Mutating a minibinder against a DUF1330 domain-containing protein from Campylobacterales

Target sequence: MTTYVIGQICITDPVKWTEYKSKVQCTLEPYGGRVLLRGKHIDSFVGTIEYPDIVVIEFDSHENATHWFNSDEYQSIIAIRDKGAKITLHLFQ

Starting binder sequence: SKKEKREKIIKAAYEAFERIKEKFKDDPNFEIKLEIFQDDESIAIEFEWRTSKNPRADAQYAIPNIEDVEDYDEFADELYEKFVEKAK

The two are predicted to dock like this:
């Protein structure tokens, strides 16, 4: 069943975050991960948002998303990810 | 100086950006955005783009260390060629 990884992002170091983004694409490919969109918060109809940037990543399955997140390739770039931003990553179906 | 190197790298990024726009000028759905960020040692360059063949946004990145770039025409050419290869 198609699984979405949704990131909510507060960029703290734009150069480090750009470096992270440049490296994440190749970690996704072996697991069929596809970035569907990246967006910035512009307004709210209801409620409040803490982390104003979003990313949506699509996977064919929960298993593929989990294998990606736990992969050596992805885990190797977590340090630069965390230097670049505060983030949450959550799975949805 | 390091300031002059920064200016030349940024100029090279804009030259590649303009060449890319010329290359894809006949695609009515072509859109591209250039973003540049800097820290003490590096310049981060991002092209975010879409074409008729690739209507979902995609991106291309270069994050050179400022002191490592010595041939700015070559740097611009590499940005351009890497983009064209990916966008085809």
């Amino acid at each position: 069943m198609t699984t979405y990884v949704i990131g909510q992002i507060c960029i703290t170091d734009p150069v480090k975050w750009t470096e992270y983004k440049s490296k994440v694409q190749c970690t996704l490919e072996p697991y069929g991960g596809r970035v569907l969109l990246r967006g910035k918060h512009i307004d709210s109809f209801v409620g409040t948002i803490e982390y104003p940037d979003i990313v949506v990543i699509e996977f064919d399955s929960h298993e593929n998303a989990t294998h990606w997140f736990n992969s050596d390739e992805y885990q190797s770039i977590i340090a630069i990810r965390d230097k670049g931003a505060k983030i949450t990553l959550h799975l949805f179906q | 100086s390091k300031k002059e190197k920064r200016e030349k790298i940024i100029k090279a990024a804009y030259e590649a950006f303009e060449r890319i726009k010329e290359k894809f000028k006949d695609d009515p759905n072509f859109e591209i955005k250039l973003e540049i960020f800097q820290d003490d040692e590096s310049i981060a360059i991002e092209f975010e783009w879409r074409t008729s063949k690739n209507p979902r946004a995609d991106a291309q990145y270069a994050i050179p260390n400022i002191e490592d770039v010595e041939d700015y025409d070559e740097f611009a050419d590499e940005l351009y060629e890497k983009f064209v290869e990916k966008a085809k």

The structures and binding effects described here, however believable, were computed rather than measured.

1. The first round made E46→F + Y61→Q on neighbouring binder strands. E46 had formed a salt bridge with target K21, and Y61 had lain against T18, K21 and S22 of the same target helix. The pair was predicted to weaken binding greatly, and the starting design remained the parent. The variant could not be placed reliably, perhaps because a charge pair and a broad aromatic contact went at once.

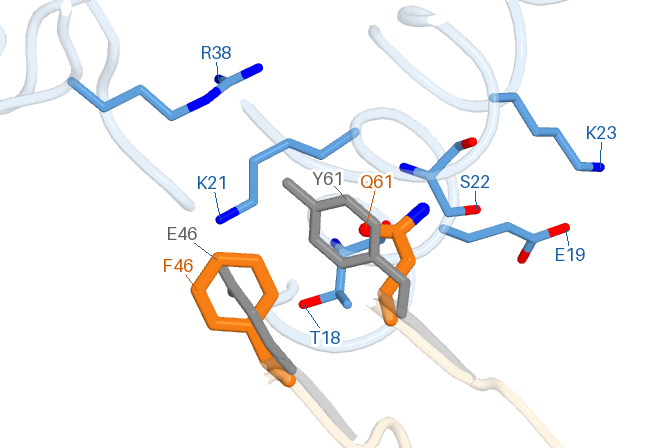
E46→F + Y61→Q overlaid on the parent's pose, with old side chains gray, new ones orange and target residues, including T18, K21 and S22, blue. The close-ups each come from a single predicted structure, whose polar contacts are dashed; the text follows the consensus of the predictions, so the two can differ.

2. A57→W + I63→V changed two loop residues: A57 had no stable contact, while I63 rested on target T18 and E19. The variant came out ahead in the prediction and became the parent. V63 kept both contacts with one carbon fewer, and W57 found no lasting partner, so the contacts did not explain the gain.

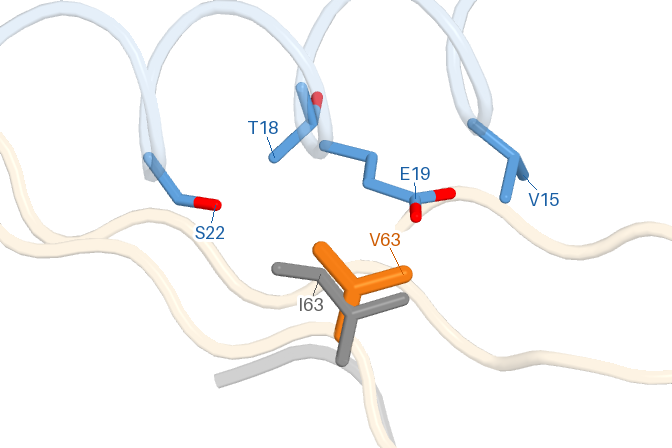
I63→V beside target V15, T18, E19 and S22.

3. Q38→R + E46→K replaced a glutamine that grazed target V15 and the glutamate paired with target K21. This was predicted to be strongly deleterious and was dropped. No dependable binding mode emerged. Reversing the charge at binder position 46 would set one lysine against another, a likely penalty, although the new arginine may have contributed.

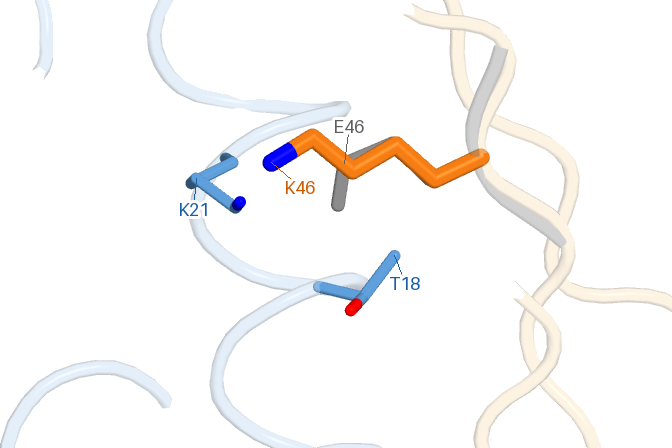
E46→K overlaid on the parent's pose, near target T18 and K21.

4. E46→L + Y61→L put leucines in place of the partner of target K21 and the ring covering target T18, K21 and S22. The variant fell far behind the parent in the prediction, with no well-defined placement. Leucine offers neither charge nor side-chain hydrogen bonds, which probably made it a poor match for this polar stretch of helix.

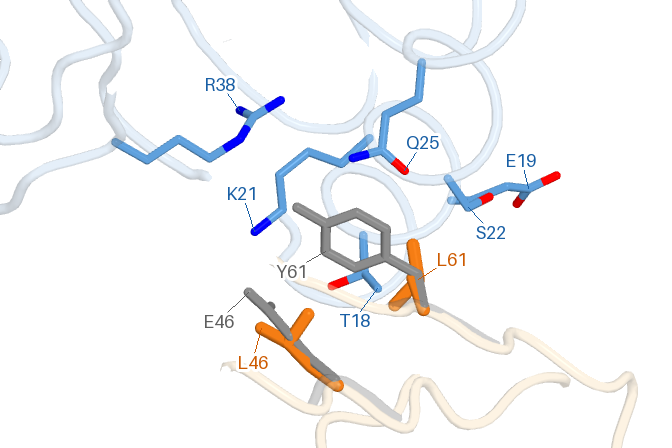
E46→L + Y61→L superimposed on the parent's pose, by target T18, K21 and S22.

5. In Y61→Q + V63→H, the tyrosine had covered target T18, K21 and S22, and the valine had touched target T18 and E19. Binding was predicted to weaken sharply, so the parent stayed. Q61 reached the same residues as the tyrosine, but H63 kept only E19. A flexible amide and a polar ring may have enclosed T18 less snugly.

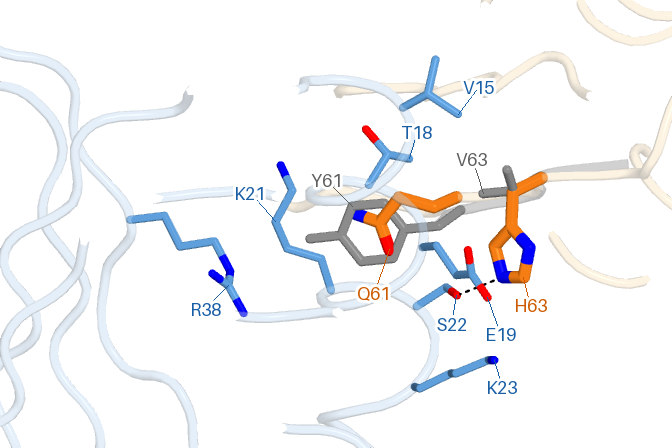
Y61→Q + V63→H against target T18, E19, K21 and S22.

6. Next came A44→E + E46→Y, on the binder's second strand, where A44 had sat against target V15 and T18 and E46 had paired with target K21. The prediction put the variant far behind, and it was discarded. Its position on the target was uncertain. Plausibly, the glutamate forced a charge into a spot suited to a methyl group, while the tyrosine could not replace the salt bridge.

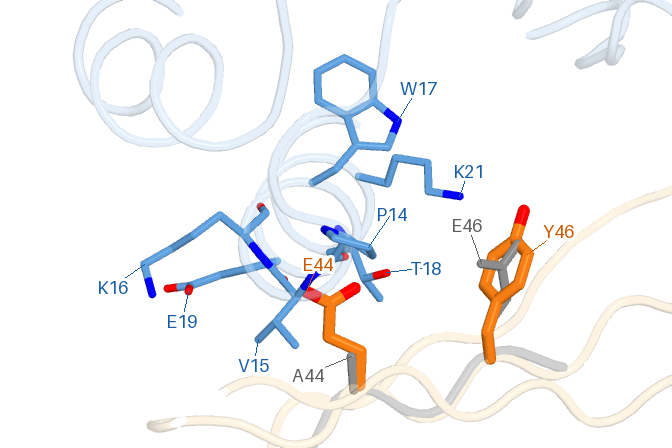
A44→E + E46→Y overlaid on the parent's pose, near target V15, T18 and K21.

7. A44→V + R56→M altered the alanine against target V15 and T18, along with a loop arginine that brushed target L36. The mutations were predicted to be strongly deleterious and were not kept. V44 touched target T18 and E19, and M56 had no stable partner. Binder F37 gained target V15 and T18, and binder E41 paired with target K16, but binder V63 lost T18. The branched valine may have disturbed how the sheet sat on the helix.

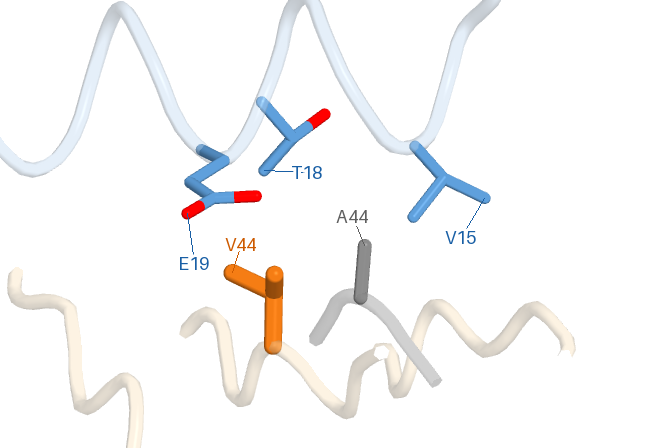
A44→V among target V15, T18 and E19.

8. F37→I + V63→Y removed the ring resting on target P14 and put one where valine had met target T18 and E19. A large loss of binding was predicted, and the parent was retained. With no reliable complex to inspect, the cause was unclear: isoleucine lacks a flat face for the proline, and tyrosine may have been too bulky.

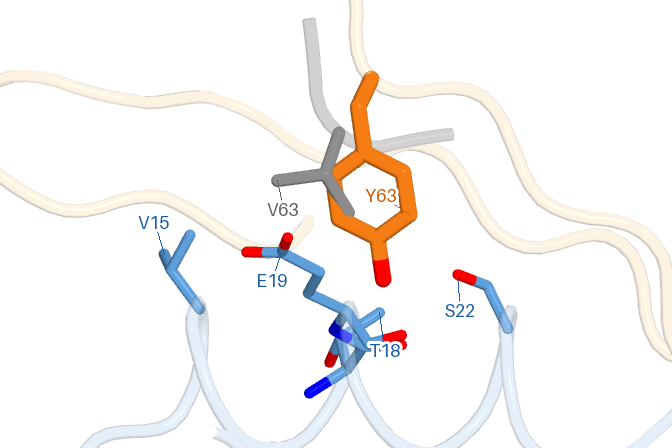
V63→Y with target V15, T18, E19 and S22.

9. I45→L + R56→Y involved two marginal contacts, I45 with target T18 and R56 with target L36. The variant came out far behind in the prediction and was set aside. Both new residues still only skimmed those partners, while binder V63 lost its contact with T18. Leucine may have altered the strand's packing, but these small differences hardly explained so large a drop.

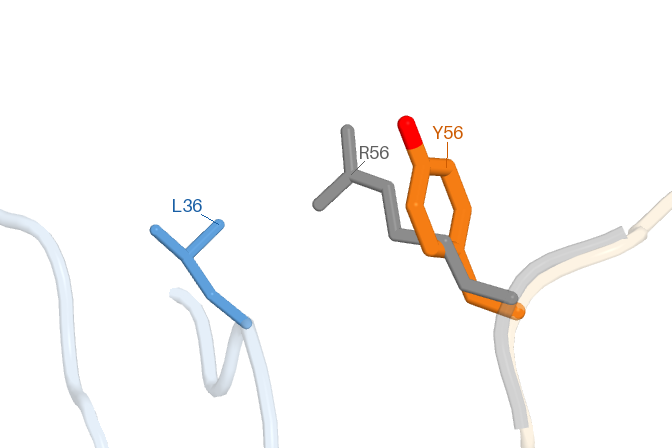
R56→Y near target L36.

10. L34→F + R56→Y combined the same loop mutation, at the arginine brushing target L36, with one at a strand position lacking any stable contact. This pair was predicted to strengthen binding and became the parent. Y56 now lay across target strand residues R34, V35, L36 and E58, hydrogen-bonding to E58. Binder K33 bonded to the backbone of target R38, and binder E46 packed against and hydrogen-bonded to target T18, though binder D39 lost a salt bridge with target K16. F34 stayed out of steady contact; given round 9, it may have helped indirectly, by positioning the tyrosine's loop.

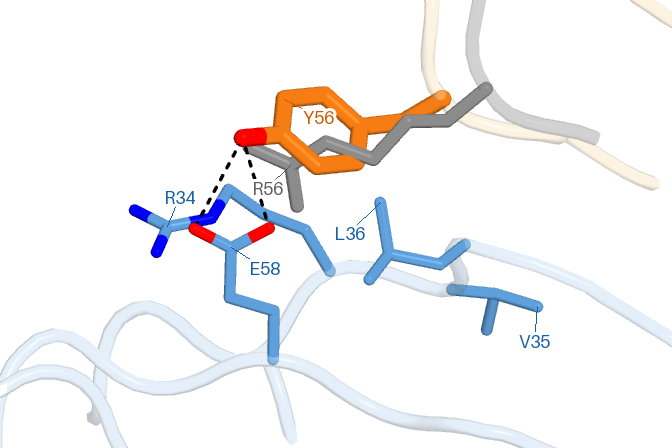
R56→Y with target R34, V35, L36 and E58, the earlier binder overlaid on the new pose.

11. A44→E + I45→V changed the alanine facing target V15 and T18 and its neighbour, which scarcely reached T18. Predicted binding weakened greatly, leaving the parent in place. As in round 6, a variant carrying E44 had no trustworthy placement, consistent with too little room for a carboxylate, although neither round tested that mutation alone.

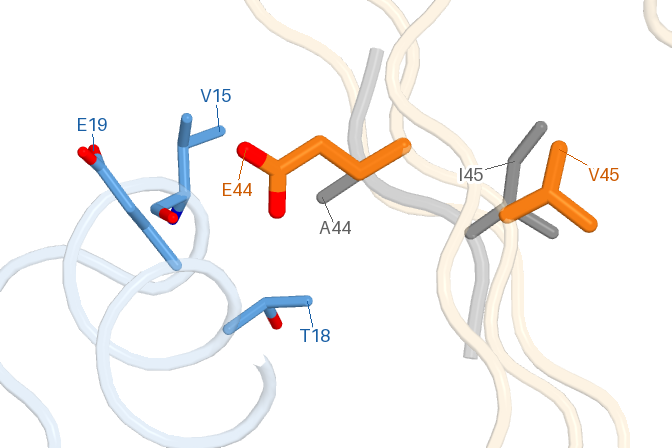
A44→E + I45→V beside target V15, T18 and E19.

12. F37→Y + W57→F exchanged two aromatics. F37 had rested on target P14, and W57 by now shared a backbone hydrogen bond with target V35. The pair was predicted to be strongly deleterious and was dropped. The binder shifted, with Y37 touching P14 and V15 of the target and F57 losing steady contact. New interactions, including binder D58 with target R38, came as binder K33 and E46 lost their hydrogen bonds to target R38 and T18. Tryptophan may have held the loop in a shape that allowed backbone pairing.

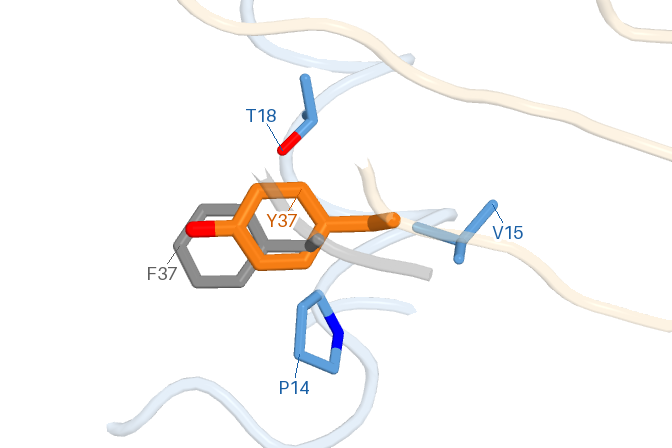
F37→Y with target P14, V15 and T18.

13. F37→H + Y56→N replaced the ring on target P14 and the tyrosine spanning target R34, V35, L36 and E58. The variant came out behind in the prediction and was not carried forward. H37 still met P14, but N56 had no stable partner. Binder K33 and E48 lost their bonds to target R38, and binder W57 its bond to V35, suggesting that the tyrosine had anchored this side of the interface.

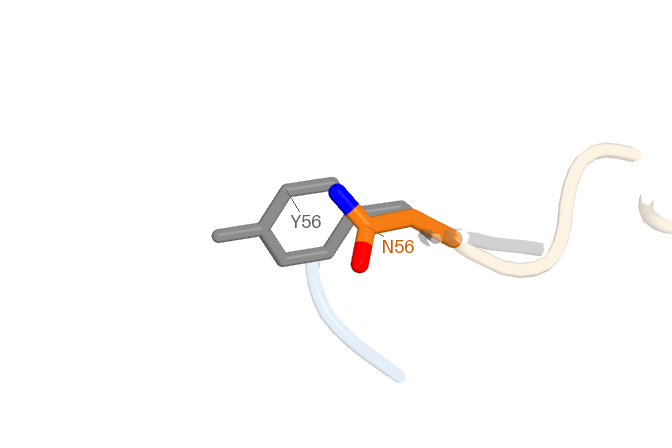
Y56→N, with the earlier binder overlaid on the new pose and no target residue near enough to draw.

14. A62→K + K86→R changed a strand alanine with no stable contact and a helix lysine that just reached target Q25. The mutations were predicted to be beneficial, and both entered the parent. R86 formed a salt bridge with target E29, while K62 found no partner. Binder E48 also packed against target R38, and binder Y61 lost contact with Q25. Arginine's longer reach and forked charged group offered a likely explanation, though an effect of K62 could not be excluded.

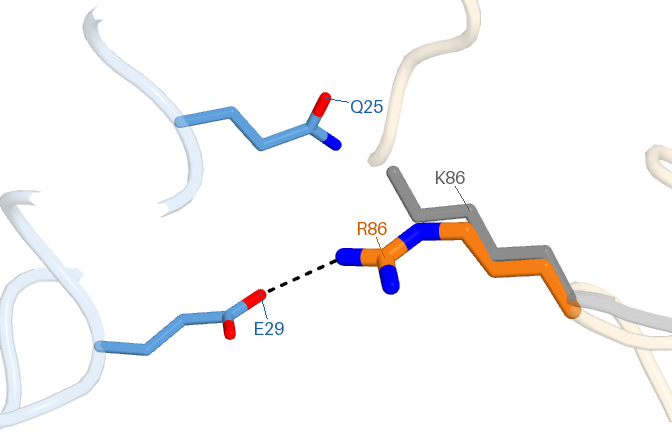
K86→R near target Q25 and E29.

15. F37→Y + Y61→W enlarged two rings. F37 had touched target P14, while Y61 had covered target T18, K21 and S22 and hydrogen-bonded to target R38. The prediction placed the variant far behind the parent. Both rings kept their packing partners, but W61 leaned on R38 without the hydrogen bond. Binder E48 lost its salt bridge and packing with that arginine, and binder Y56 lost target V35. The indole probably crowded the polar network around R38.

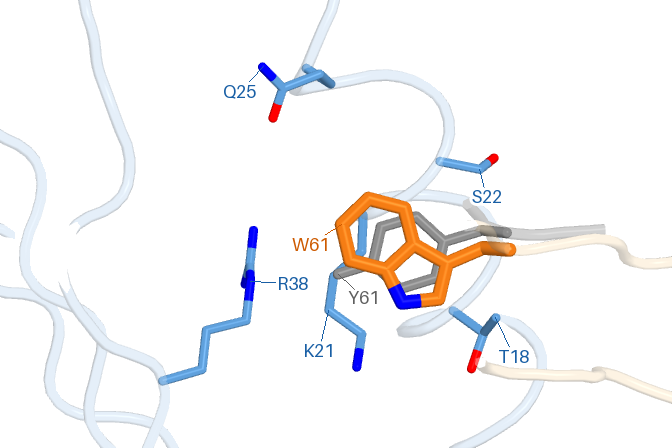
Y61→W among target T18, K21, S22, Q25 and R38.

16. D39→E + A44→K lengthened an aspartate lying on target V15, near the like-charged target D13, and the alanine against target V15 and T18. Binding was predicted to be much weaker, and the parent stood. No convincing complex was obtained. Lysine joined glutamate and valine in suggesting that position 44 had little room, whatever the charge.

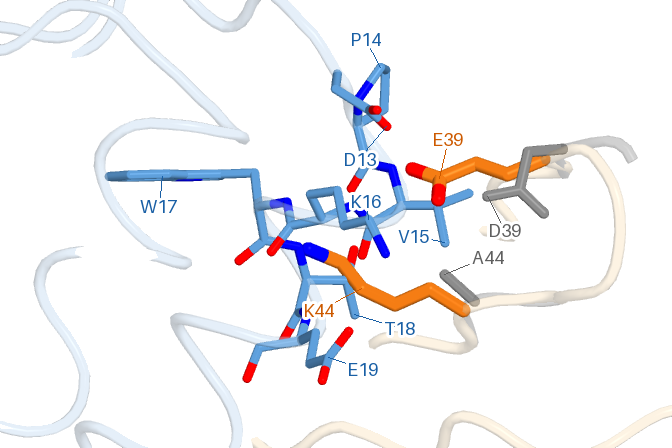
D39→E + A44→K superimposed on the parent's pose, by target D13, V15 and T18.

17. Y61→W + Y80→F replaced the tyrosine contacting target T18, K21, S22 and R38, and a helix tyrosine with no stable target contact. This was predicted to be strongly deleterious and was discarded. W61 spread onto target Q25 as well, and F80 remained uninvolved. Binder A59 lost its backbone hydrogen bond to Q25, and binder E48 its packing on R38. As in round 15, the larger ring seemed to gain surface at its neighbours' expense.

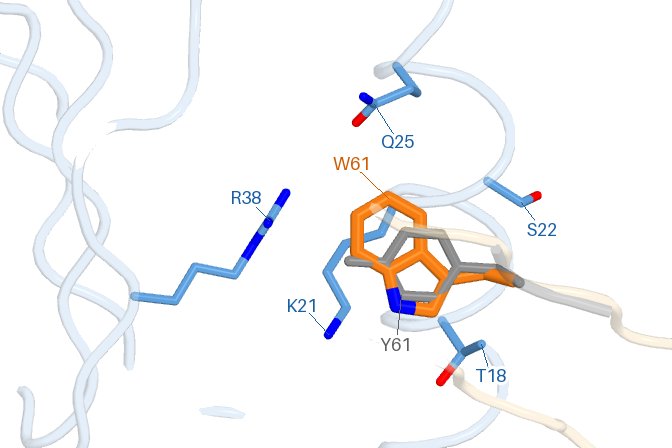
Y61→W alongside target T18, K21, S22, Q25 and R38.

18. F37→Y + Q38→E added a hydroxyl to the ring on target P14 and a charge to the residue grazing target V15. The pair was predicted to be neutral, and the parent was kept. Both contacts persisted. Tyrosine thus appeared tolerable at position 37, pointing to the accompanying mutations as the likelier causes in rounds 12 and 15.

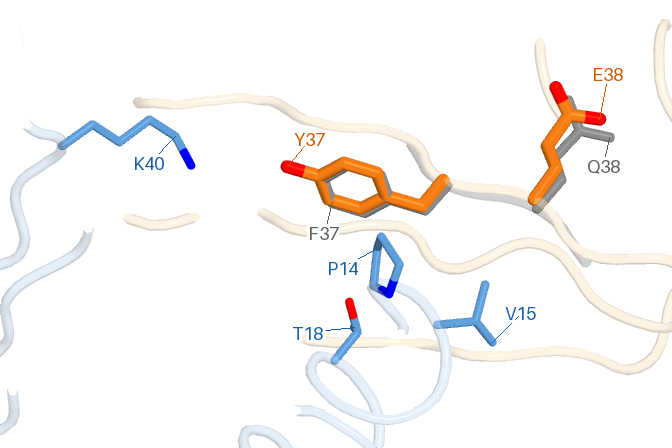
F37→Y + Q38→E with target P14, V15, T18 and K40.

19. E46→S + Y61→T shortened the glutamate bonded to target T18 and K21 and the tyrosine contacting target T18, K21, S22 and R38. The variant came out behind the parent in the prediction. S46 hydrogen-bonded to K21, and T61 touched T18 and S22 while bonding to the T18 backbone. Binder D58 gained packing on target Q25, but binder A59 lost its bond there. Small hydroxyl side chains apparently suited the polar surface without fully replacing the salt bridge and ring.

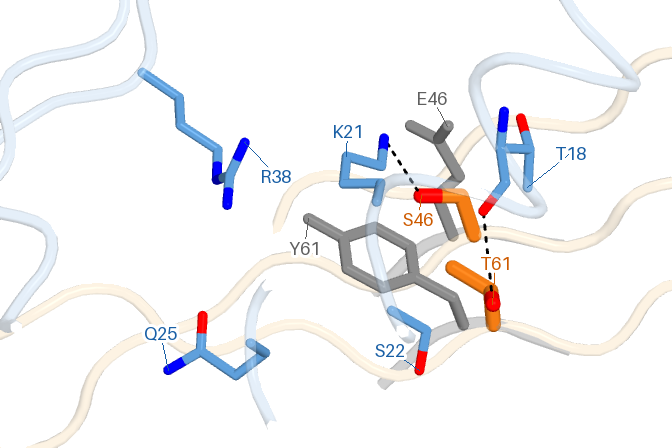
E46→S + Y61→T beside target T18, K21, S22, Q25 and R38.

The best design was that of round 14, which came out far ahead of the start in the prediction and had a confidently modelled interface. It carried L34→F + R56→Y + A57→W + A62→K + I63→V + K86→R.

Final binder sequence: SKKEKREKIIKAAYEAFERIKEKFKDDPNFEIKFEIFQDDESIAIEFEWRTSKNPYWDAQYKVPNIEDVEDYDEFADELYEKFVERAK

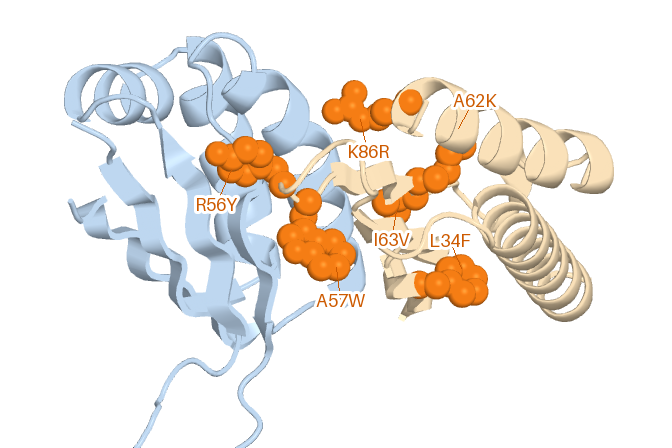
The whole final complex, with the target pale blue, the binder pale orange and side chains that differ from the start as orange spheres.

Because mutations came in pairs, the preferences at single positions remained inferences. Along the target helix, the predictions favored keeping the binder's original framework: phenylalanine or tyrosine at 37 on target P14, alanine at 44 against target V15 and T18, glutamate at 46 for target K21, and tyrosine at 61 to cover the helix and bond to target R38. A compact valine suited binder position 63.

They also favored extending that interface, with tyrosine at binder position 56, accompanied by phenylalanine at 34, lying across the target strands, tryptophan at 57 pairing its backbone with target V35, and arginine at 86 reaching target E29. Binder K33 and E48 held target R38, while binder D58 and A59 bonded to target Q25. The changes to avoid, as far as the predictions went, were enlarging position 44, removing the negative charge at 46, replacing the tyrosine at 61 with either smaller side chains or tryptophan, putting a ring at 63, and possibly disturbing the isoleucine at 45.